Variants of a minibinder against a bacterial cupin type-2 domain-containing protein

The target is a bacterial cupin type-2 domain-containing protein, modelled with this sequence: MEKEAKSGVFGLGEKNVAYQKYFIGQSYLNSLAGGDDIDVNVANVTFEPGCRNNWHIHHDGYQILLVTGGEGWYQEAGKPARLLHAGDAVTIHEGVKHWHGATKDSWFSHVAITKGTSEWCEPVDDEAYAKLG

The starting 65-residue minibinder is: GPSEAERLDFYQNVMEYIAEHPDSAVSSMRLLAQFLSEKAILRFAKENGQEEEVIRLLKAVKASQ

Predicted complex (target, then binder):
């Protein structure tokens, strides 16, 4: 119940040590599907309150976010941030610079379906993030 | 799945973290093993001169399950 409220039904997994340097705050990864013979990766990603990734861009692919719990922000460069809740879905097309993460007061979780490579950019500015809500 | 370059990057990021946080080595290796096959992990370990350490950690992950 409490773990499902934080990470949703797919589970918390392990600390996201592989991408820690591209995140502010603590996130977690739980692998759901993928492997050598499947061209997408499917993982549940959970963000502690205040946690968000850097701005980034997907190349030669896409990313789909299926929100499973909590409240989070999604923003494309040059556009206002959009508040997301469980049940919301976002399609992130190739070449779109974006970020996503938890609100400052809520855990946030989503399944990510990802194909292609990632180009990691700058951190989300602390002051700009604080003004979102 | 991810490209060969992305798999190698994932491996290297985890191994850098382990070097900086040895108390988290087993849990970090468990994460690595969720995303990469043991065959890929061992291949990258050989290429990066880390085979002995990685073999020990994979054994520890298996023992913890």
């Amino acid at each position: 119940m409490e773990k499902e409220a934080k990470s949703g039904v797919f589970g918390l997994g392990e600390k996201n040590v592989a991408y820690q340097k591209y995140f502010i705050g603590q996130s977690y990864l739980n692998s759901l599907a993928g492997g050598d013979d499947i061209d997408v990766n499917v993982a549940n990603v959970t963000f502690e309150p205040g946690c968000r990734n850097n701005w980034h861009i997907h190349h030669d692919g896409y990313q789909i976010l299926l929100v499973t719990g909590g409240e989070g922000w999604y923003q494309e460069a040059g556009k206002p941030a959009r508040l997301l809740h469980a049940g919301d879905a976002v399609t992130i097309h190739e070449g779109v610079k974006h970020w996503h993460g938890a609100t400052k007061d809520s855990w946030f979780s989503h399944v990510a379906i990802t194909k292609g490579t990632s180009e990691w950019c700058e951190p989300v500015d602390d002051e700009a993030y604080a003004k979102l809500g | 799945g991810p490209s060969e370059a992305e798999r190698l990057d994932f491996y290297q990021n985890v191994m850098e973290y382990i070097a900086e946080h040895p108390d988290s080595a087993v849990s970090s290796m468990r994460l690595l093993a969720q995303f990469l096959s043991e065959k890929a992990i061992l291949r990258f370990a050989k290429e990066n001169g880390q085979e002995e350490e990685v073999i020990r950690l994979l054994k520890a992950v298996k023992a913890s399950q």

All structures and outcomes described here are predictions from a structural model, unverified by experiment.

The Arg7→Lys variant is predicted to bind the target about as tightly as the starting design, which remains the incumbent. Arg7, in the binder's first helix, only grazes target Asp36, and the shorter lysine makes no steady contact, so there appears to be little to lose.

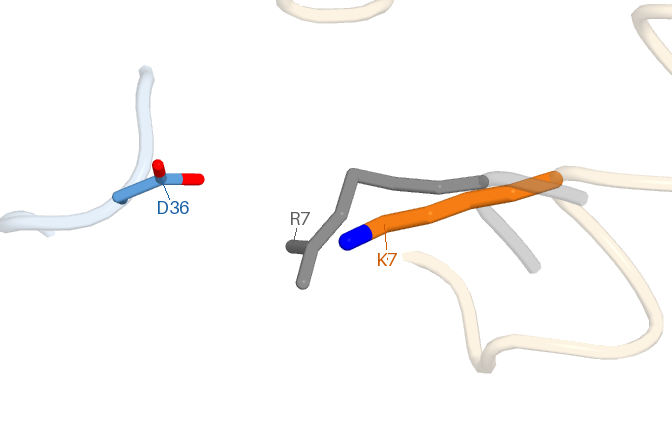
Arg7→Lys is shown near target Asp36, with the old side chain in gray, the new one in orange and the target in blue. Each close-up shows one of several predicted models, with close polar atoms joined by dashes; the discussion ignores those that don't recur across predictions.

The interface computed for Phe10→Ile is likely far better than that of the incumbent. Both side chains, in helix 1, rest against target Ala18 and Tyr19. With isoleucine, binder Asp9 gains a salt bridge to target Lys21 and a hydrogen bond to target Tyr22, and binder Glu6 hydrogen-bonds to target Tyr19, although Glu6 and binder Phe35 give up some packing. The smaller hydrophobic side chain may let the helix settle where its polar neighbours can reach their partners. This variant becomes the incumbent.

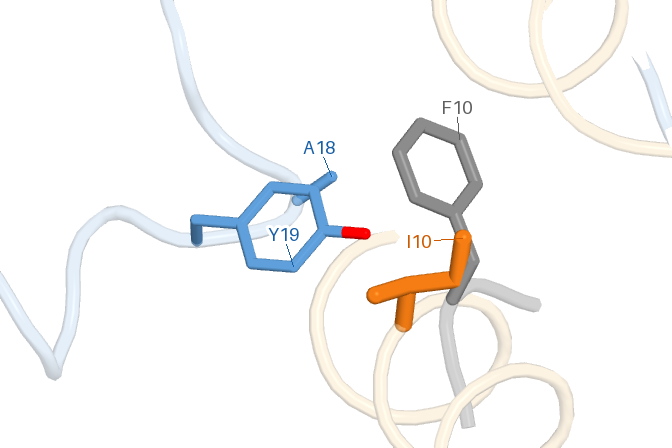
Phe10→Ile is shown with target Ala18 and Tyr19.

According to the model, Arg7→His, Tyr17→Phe and Phe35→Leu together likely have little effect on binding. Histidine drops the salt bridge that Arg7 now makes with target Asp36, and phenylalanine preserves the tyrosine's contact with target Val17. In helix 2, leucine still meets target Leu29 but no longer Asn41. The salt bridge and the tyrosine hydroxyl seem dispensable, unless the edits offset one another. None is retained.

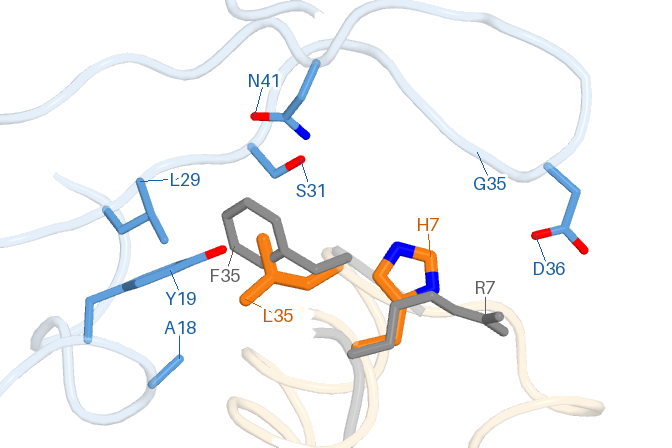
Phe35→Leu and Arg7→His are shown with target residues including Leu29, Asp36 and Asn41.

The Tyr17→Arg variant is predicted to bind far less tightly than the incumbent and is set aside. The tyrosine, in helix 1, lies against target Val17, whereas the arginine variant cannot be placed reliably on the target. A flexible, charged side chain is probably a poor substitute for an aromatic ring over this nonpolar residue.

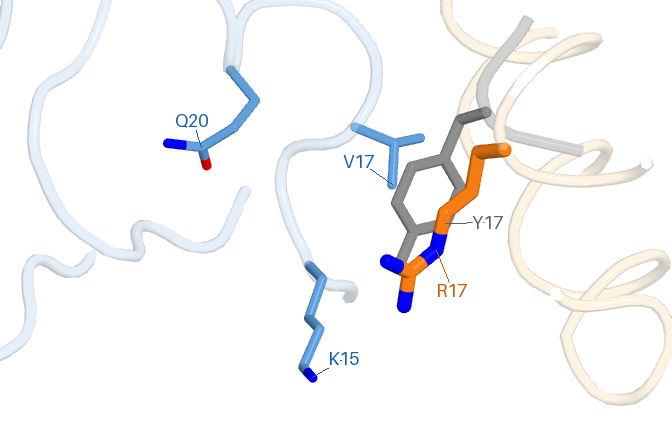
Tyr17→Arg is shown with target Lys15, Val17 and Gln20.

For Gly1→Gln, Ser28→Ile and Ser37→Tyr combined, the modelled interface is likely much worse than that of the incumbent. Before the edits, binder Gly1 brushes target Asp39 and Gly116, binder Ser28 in helix 2 brushes target Val17, and binder Ser37, in a loop, hydrogen-bonds to target Asp36. All three replacements add bulk and could crowd the interface, but the variant has no dependable binding geometry and no single edit can be blamed. The incumbent stands.

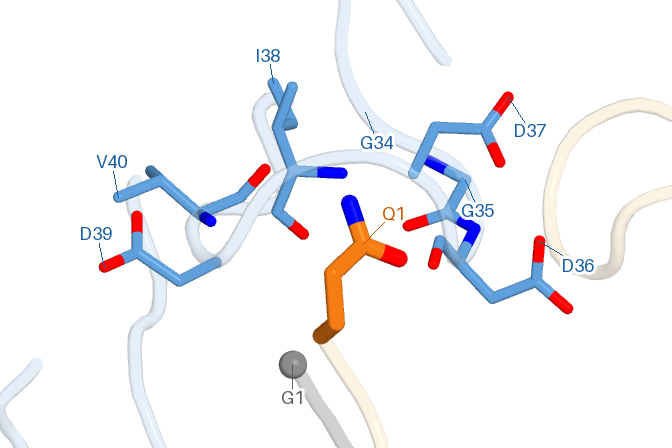
Gly1→Gln is shown near target Gly34 through Val40, with the variant laid onto the earlier design's pose.

The model indicates that Glu6→Lys, Asp9→Glu and Ser28→Phe together likely diminish binding greatly. In the incumbent, Glu6 hydrogen-bonds to target Tyr19, Thr117 and the backbone of Ser118, while Asp9 engages target Lys21 and Tyr22. The edits reverse one charge, lengthen the other acid and put a large ring near target Val17. The resulting placement is uncertain, the three effects cannot be separated, and the variant is discarded.

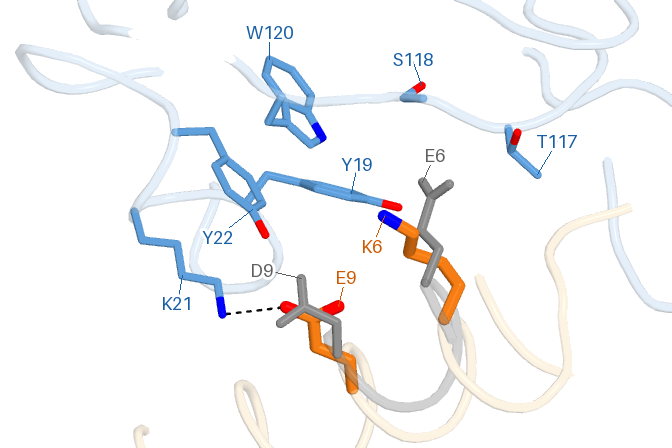
Glu6→Lys and Asp9→Glu are shown with target residues including Tyr19, Lys21, Tyr22, Thr117 and Ser118.

The Glu6→Arg variant is expected to bind far more weakly than the incumbent. Arginine cannot accept hydrogen bonds as glutamate does, and it merely skims target Ile38 through Asn41, Thr114, Gly116 and Thr117. The binder shifts, making new contacts through Pro2 and Arg7, but its Asp9 loses target Lys21 and Tyr22 and its Ile10 leaves target Ala18. This suggests that Glu6 helps hold helix 1 in register, and the glutamate stays.

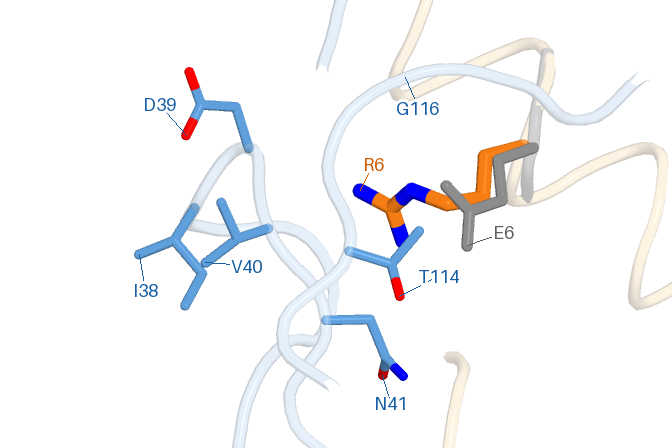
Glu6→Arg is shown with target Ile38 through Asn41, Thr114 and Gly116, with the old binder laid onto the new pose.

The computed interface for Ala40→Thr is likely better than that of the incumbent. Ala40, in the binder's third helix, scarcely reaches target Asp36, whereas threonine forms a hydrogen bond with it. A hydroxyl is a natural partner for a carboxylate, and the added bond plausibly accounts for the gain. The edit is carried forward alongside Ile10.

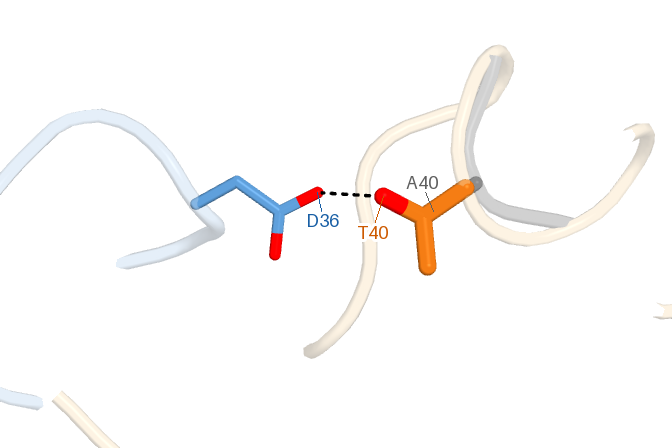
Ala40→Thr is shown with target Asp36.

In the model, Arg7→Gln, Asn13→Leu and Val14→Leu together likely weaken binding severely. In the incumbent's first helix, Arg7 pairs with target Asp36, Asn13 hydrogen-bonds to target Lys21 and the backbone of Ala18, and Val14 sits against that same alanine. A leucine side chain cannot make the asparagine's bonds and may be too large in place of valine. With no trustworthy structure for the variant, these remain conjectures, and the edits are dropped.

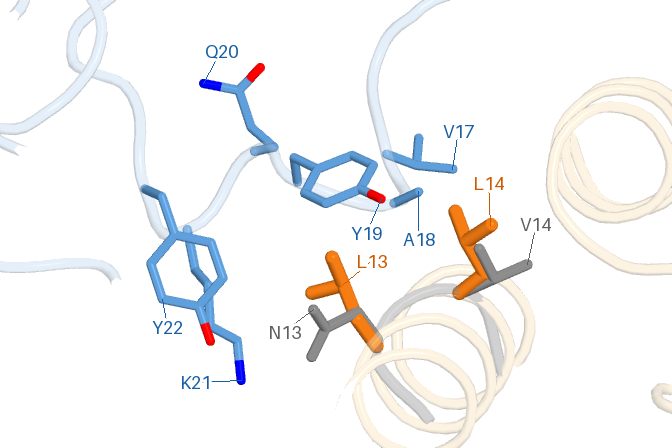
Asn13→Leu and Val14→Leu are shown with target Val17 through Tyr22, with the variant laid onto the earlier design's pose.

The Phe35→Leu variant is predicted to bind about as tightly as the incumbent. Leucine keeps the contact with target Leu29 and gives up the one with target Asn41, while binder Ser3 and Glu6 lose hydrogen bonds to target Thr117. Covering Leu29 apparently does not require an aromatic ring. The incumbent is unchanged.

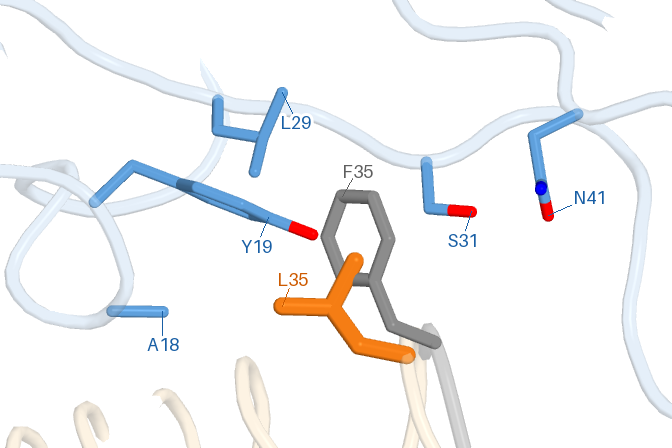
Phe35→Leu is shown with target Ala18, Tyr19, Leu29, Ser31 and Asn41.

With Pro2→Phe, the modelled interface is likely worse than that of the incumbent. Pro2, in the binder's N-terminal loop, lightly touches target Gly116 and Thr117. Phenylalanine instead lies against target Asn41, and binder Gly1 gains a backbone hydrogen bond to target Ile38. However, binder Ser3 loses its packing against target Thr117 and binder Glu6 its hydrogen bond to that residue, which may outweigh the gains. The variant is not adopted.

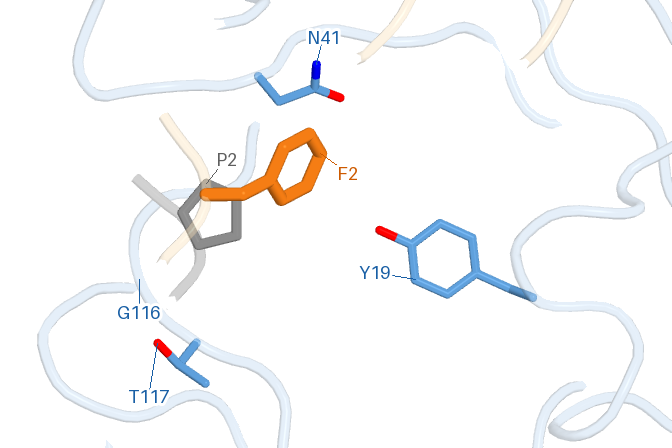
Pro2→Phe is shown with target Tyr19, Asn41, Gly116 and Thr117.

From what the model says, Pro2→Phe, Phe35→Leu and Ser37→Arg together likely enhance binding. Binder Arg37 exchanges the serine's contacts with target Asp36 for a salt bridge to target Asp37, a good charge match for this acidic loop. Binder Phe2 now rests on target Asp36 and Asn41, and both it and binder Leu35 hydrogen-bond to Asp36 through their backbones. Alone, Pro2→Phe is unfavorable and Phe35→Leu neutral, so the gain may come from the arginine or from the edits acting jointly. All three enter the new incumbent.

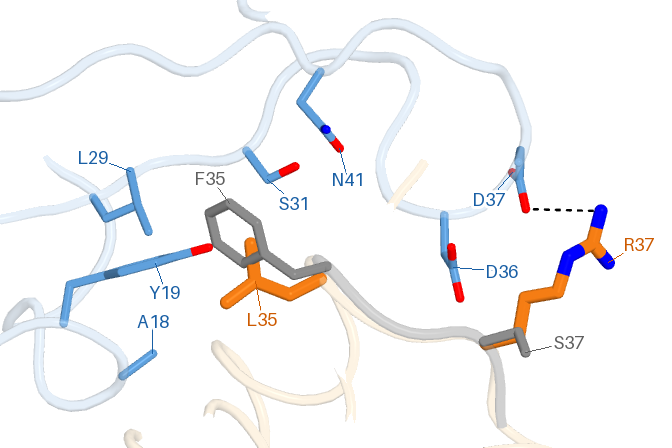
Phe35→Leu and Ser37→Arg are shown with target residues including Leu29, Asp36, Asp37 and Asn41.

The Asp9→Trp variant is predicted to bind far less tightly than the incumbent. Tryptophan spreads across target Ala18, Tyr19, Lys21 and Tyr22, but forfeits the aspartate's salt bridge to Lys21 and hydrogen bond to Tyr22. Binder Phe2 also loses its hold on target Asp36 and Asn41. Broader packing seems a poor exchange for matched polar contacts here, and the aspartate is kept.

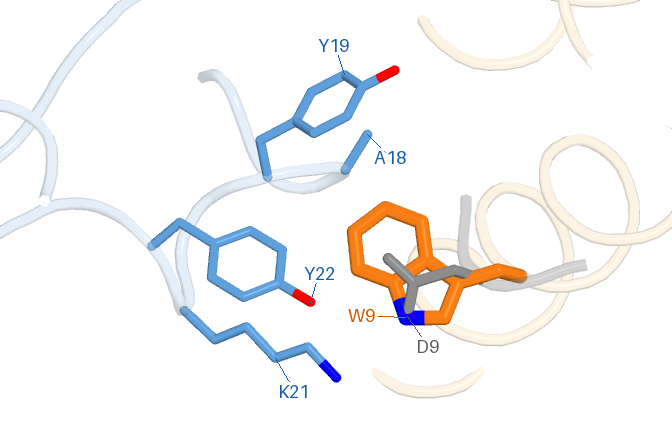
Asp9→Trp is shown with target Ala18, Tyr19, Lys21 and Tyr22.

The interface computed for Phe2→Arg is likely on a par with that of the incumbent. In place of the ring's packing, arginine forms a salt bridge with target Asp36 and hydrogen bonds to target Tyr19 and Asn41. Binder Gly1 and Gln34 lose their bonds to target Ile38 and Asn30, respectively. Gains and losses appear to balance, and Phe2 remains.

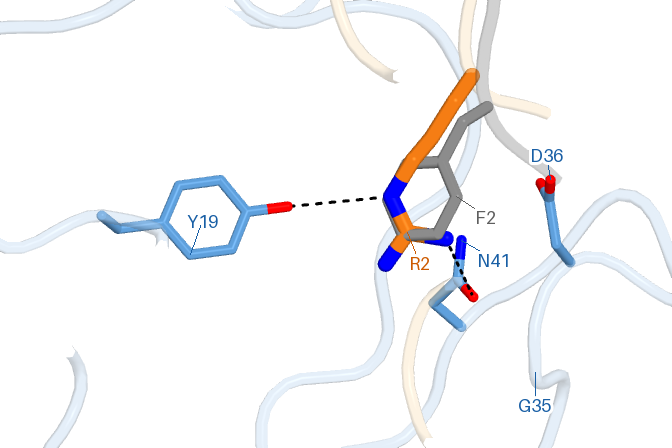
Phe2→Arg is shown with target Tyr19, Gly35, Asp36 and Asn41.

The model suggests that Phe2→Tyr likely has no appreciable effect on binding. Tyrosine preserves the contacts with target Asp36 and Asn41 and adds a hydrogen bond to the latter, while binder Gly1 gains a backbone bond to target Gly35. The contacts do not explain why these additions bring no benefit. The incumbent stands.

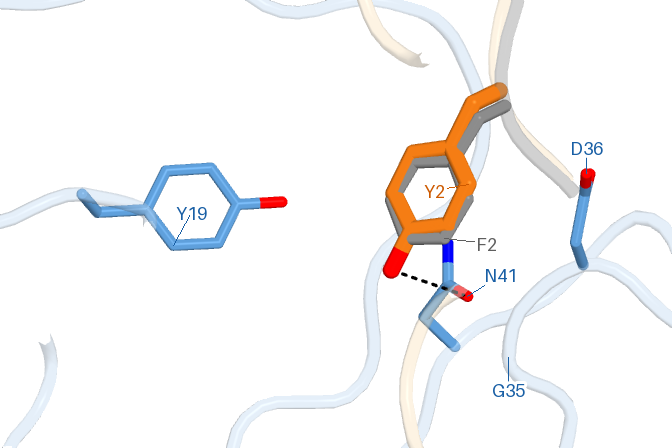
Phe2→Tyr is shown with target Tyr19, Gly35, Asp36 and Asn41.

The Arg30→Phe variant is expected to bind about as tightly as the incumbent. In helix 2, a salt bridge to target Glu14 gives way to packing against the same residue, and binder Gln34 loses its bond to the backbone of target Ser31. The charge pair may contribute little, or the ring may compensate for it. The edit is not retained.

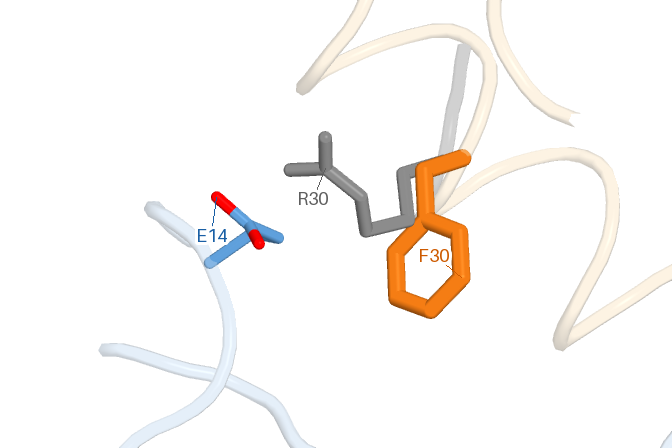
Arg30→Phe is shown with target Glu14.

For Glu6→Asn, the modelled interface is likely worse than that of the incumbent. Asparagine still lies against target Thr117 and bonds to the backbone of target Ser118, which it now also leans on. Elsewhere, binder Ser3 gains contact with Thr117 and binder Gln34 loses a hydrogen bond to target Asn30. These changes do not clearly explain the decline, though the glutamate's charge or reach may matter. Glu6 is kept.

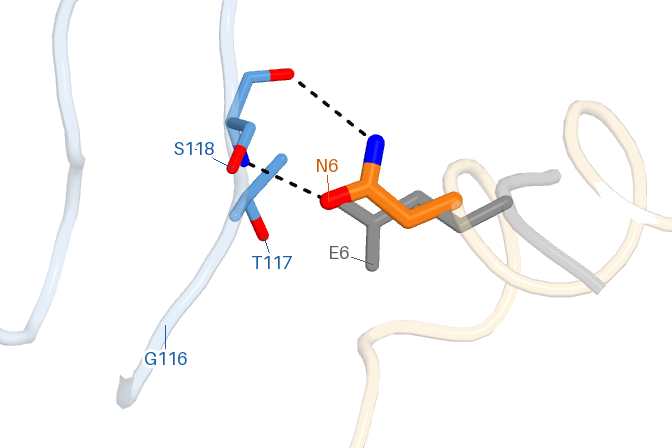
Glu6→Asn is shown with target Gly116, Thr117 and Ser118.

According to the model, Ser28→Leu likely diminishes binding sharply. Leucine presses against target Val17, which serine hardly reaches, but farther along helix 2, binder Leu31 loses target Asn16 and binder Gln34 loses its bonds to target Asn30 and Ser31. The added bulk probably wedges the helix away, a reading consistent with the combined variants carrying isoleucine or phenylalanine here. The serine stays.

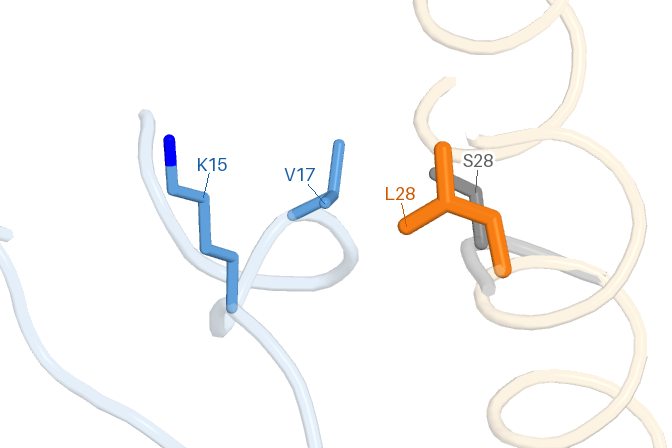
Ser28→Leu is shown with target Lys15 and Val17.

The best design overall carries Pro2→Phe, Phe10→Ile, Phe35→Leu, Ser37→Arg and Ala40→Thr. Its interface is modelled with confidence, and it is predicted to bind far better than the starting design.

Its sequence is: GFSEAERLDIYQNVMEYIAEHPDSAVSSMRLLAQLLREKTILRFAKENGQEEEVIRLLKAVKASQ

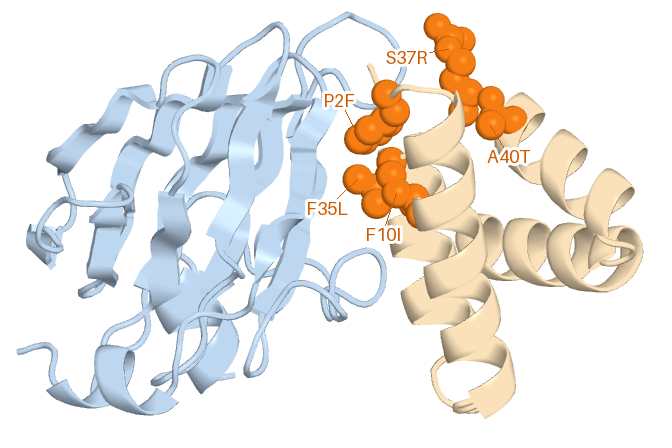
The final complex is shown with the target in pale blue, the binder in pale orange and the side chains that differ from the start as orange spheres.

Against this target, the predictions favor a first helix that combines compact hydrophobic packing with matched polar groups. Binder position 10 does better with isoleucine than phenylalanine against target Tyr19, and position 17 suits an aromatic ring over target Val17. Glutamate is preferred at position 6, facing target Thr117 and Ser118, and aspartate at position 9, facing target Lys21 and Tyr22. Binder Asn13 and Val14 contact target Ala18, though their individual importance is untested.

In helix 2, the predictions favor a small residue at position 28, apparently leaving binder Leu31 and Gln34 seated on the target strand from Leu29 to Ser31, and a hydrophobic residue at position 35. The target's acidic Asp36 and Asp37 suit a hydrogen-bond donor at binder position 40 and, in combination with Phe2 and Leu35, arginine at position 37. Binder positions 7 and 30 tolerate some variation, as does position 2 once that combination is present. The changes to avoid, on these predictions, are arginine at positions 6 and 17, removal of the acid at position 6, tryptophan at position 9 and bulk at position 28.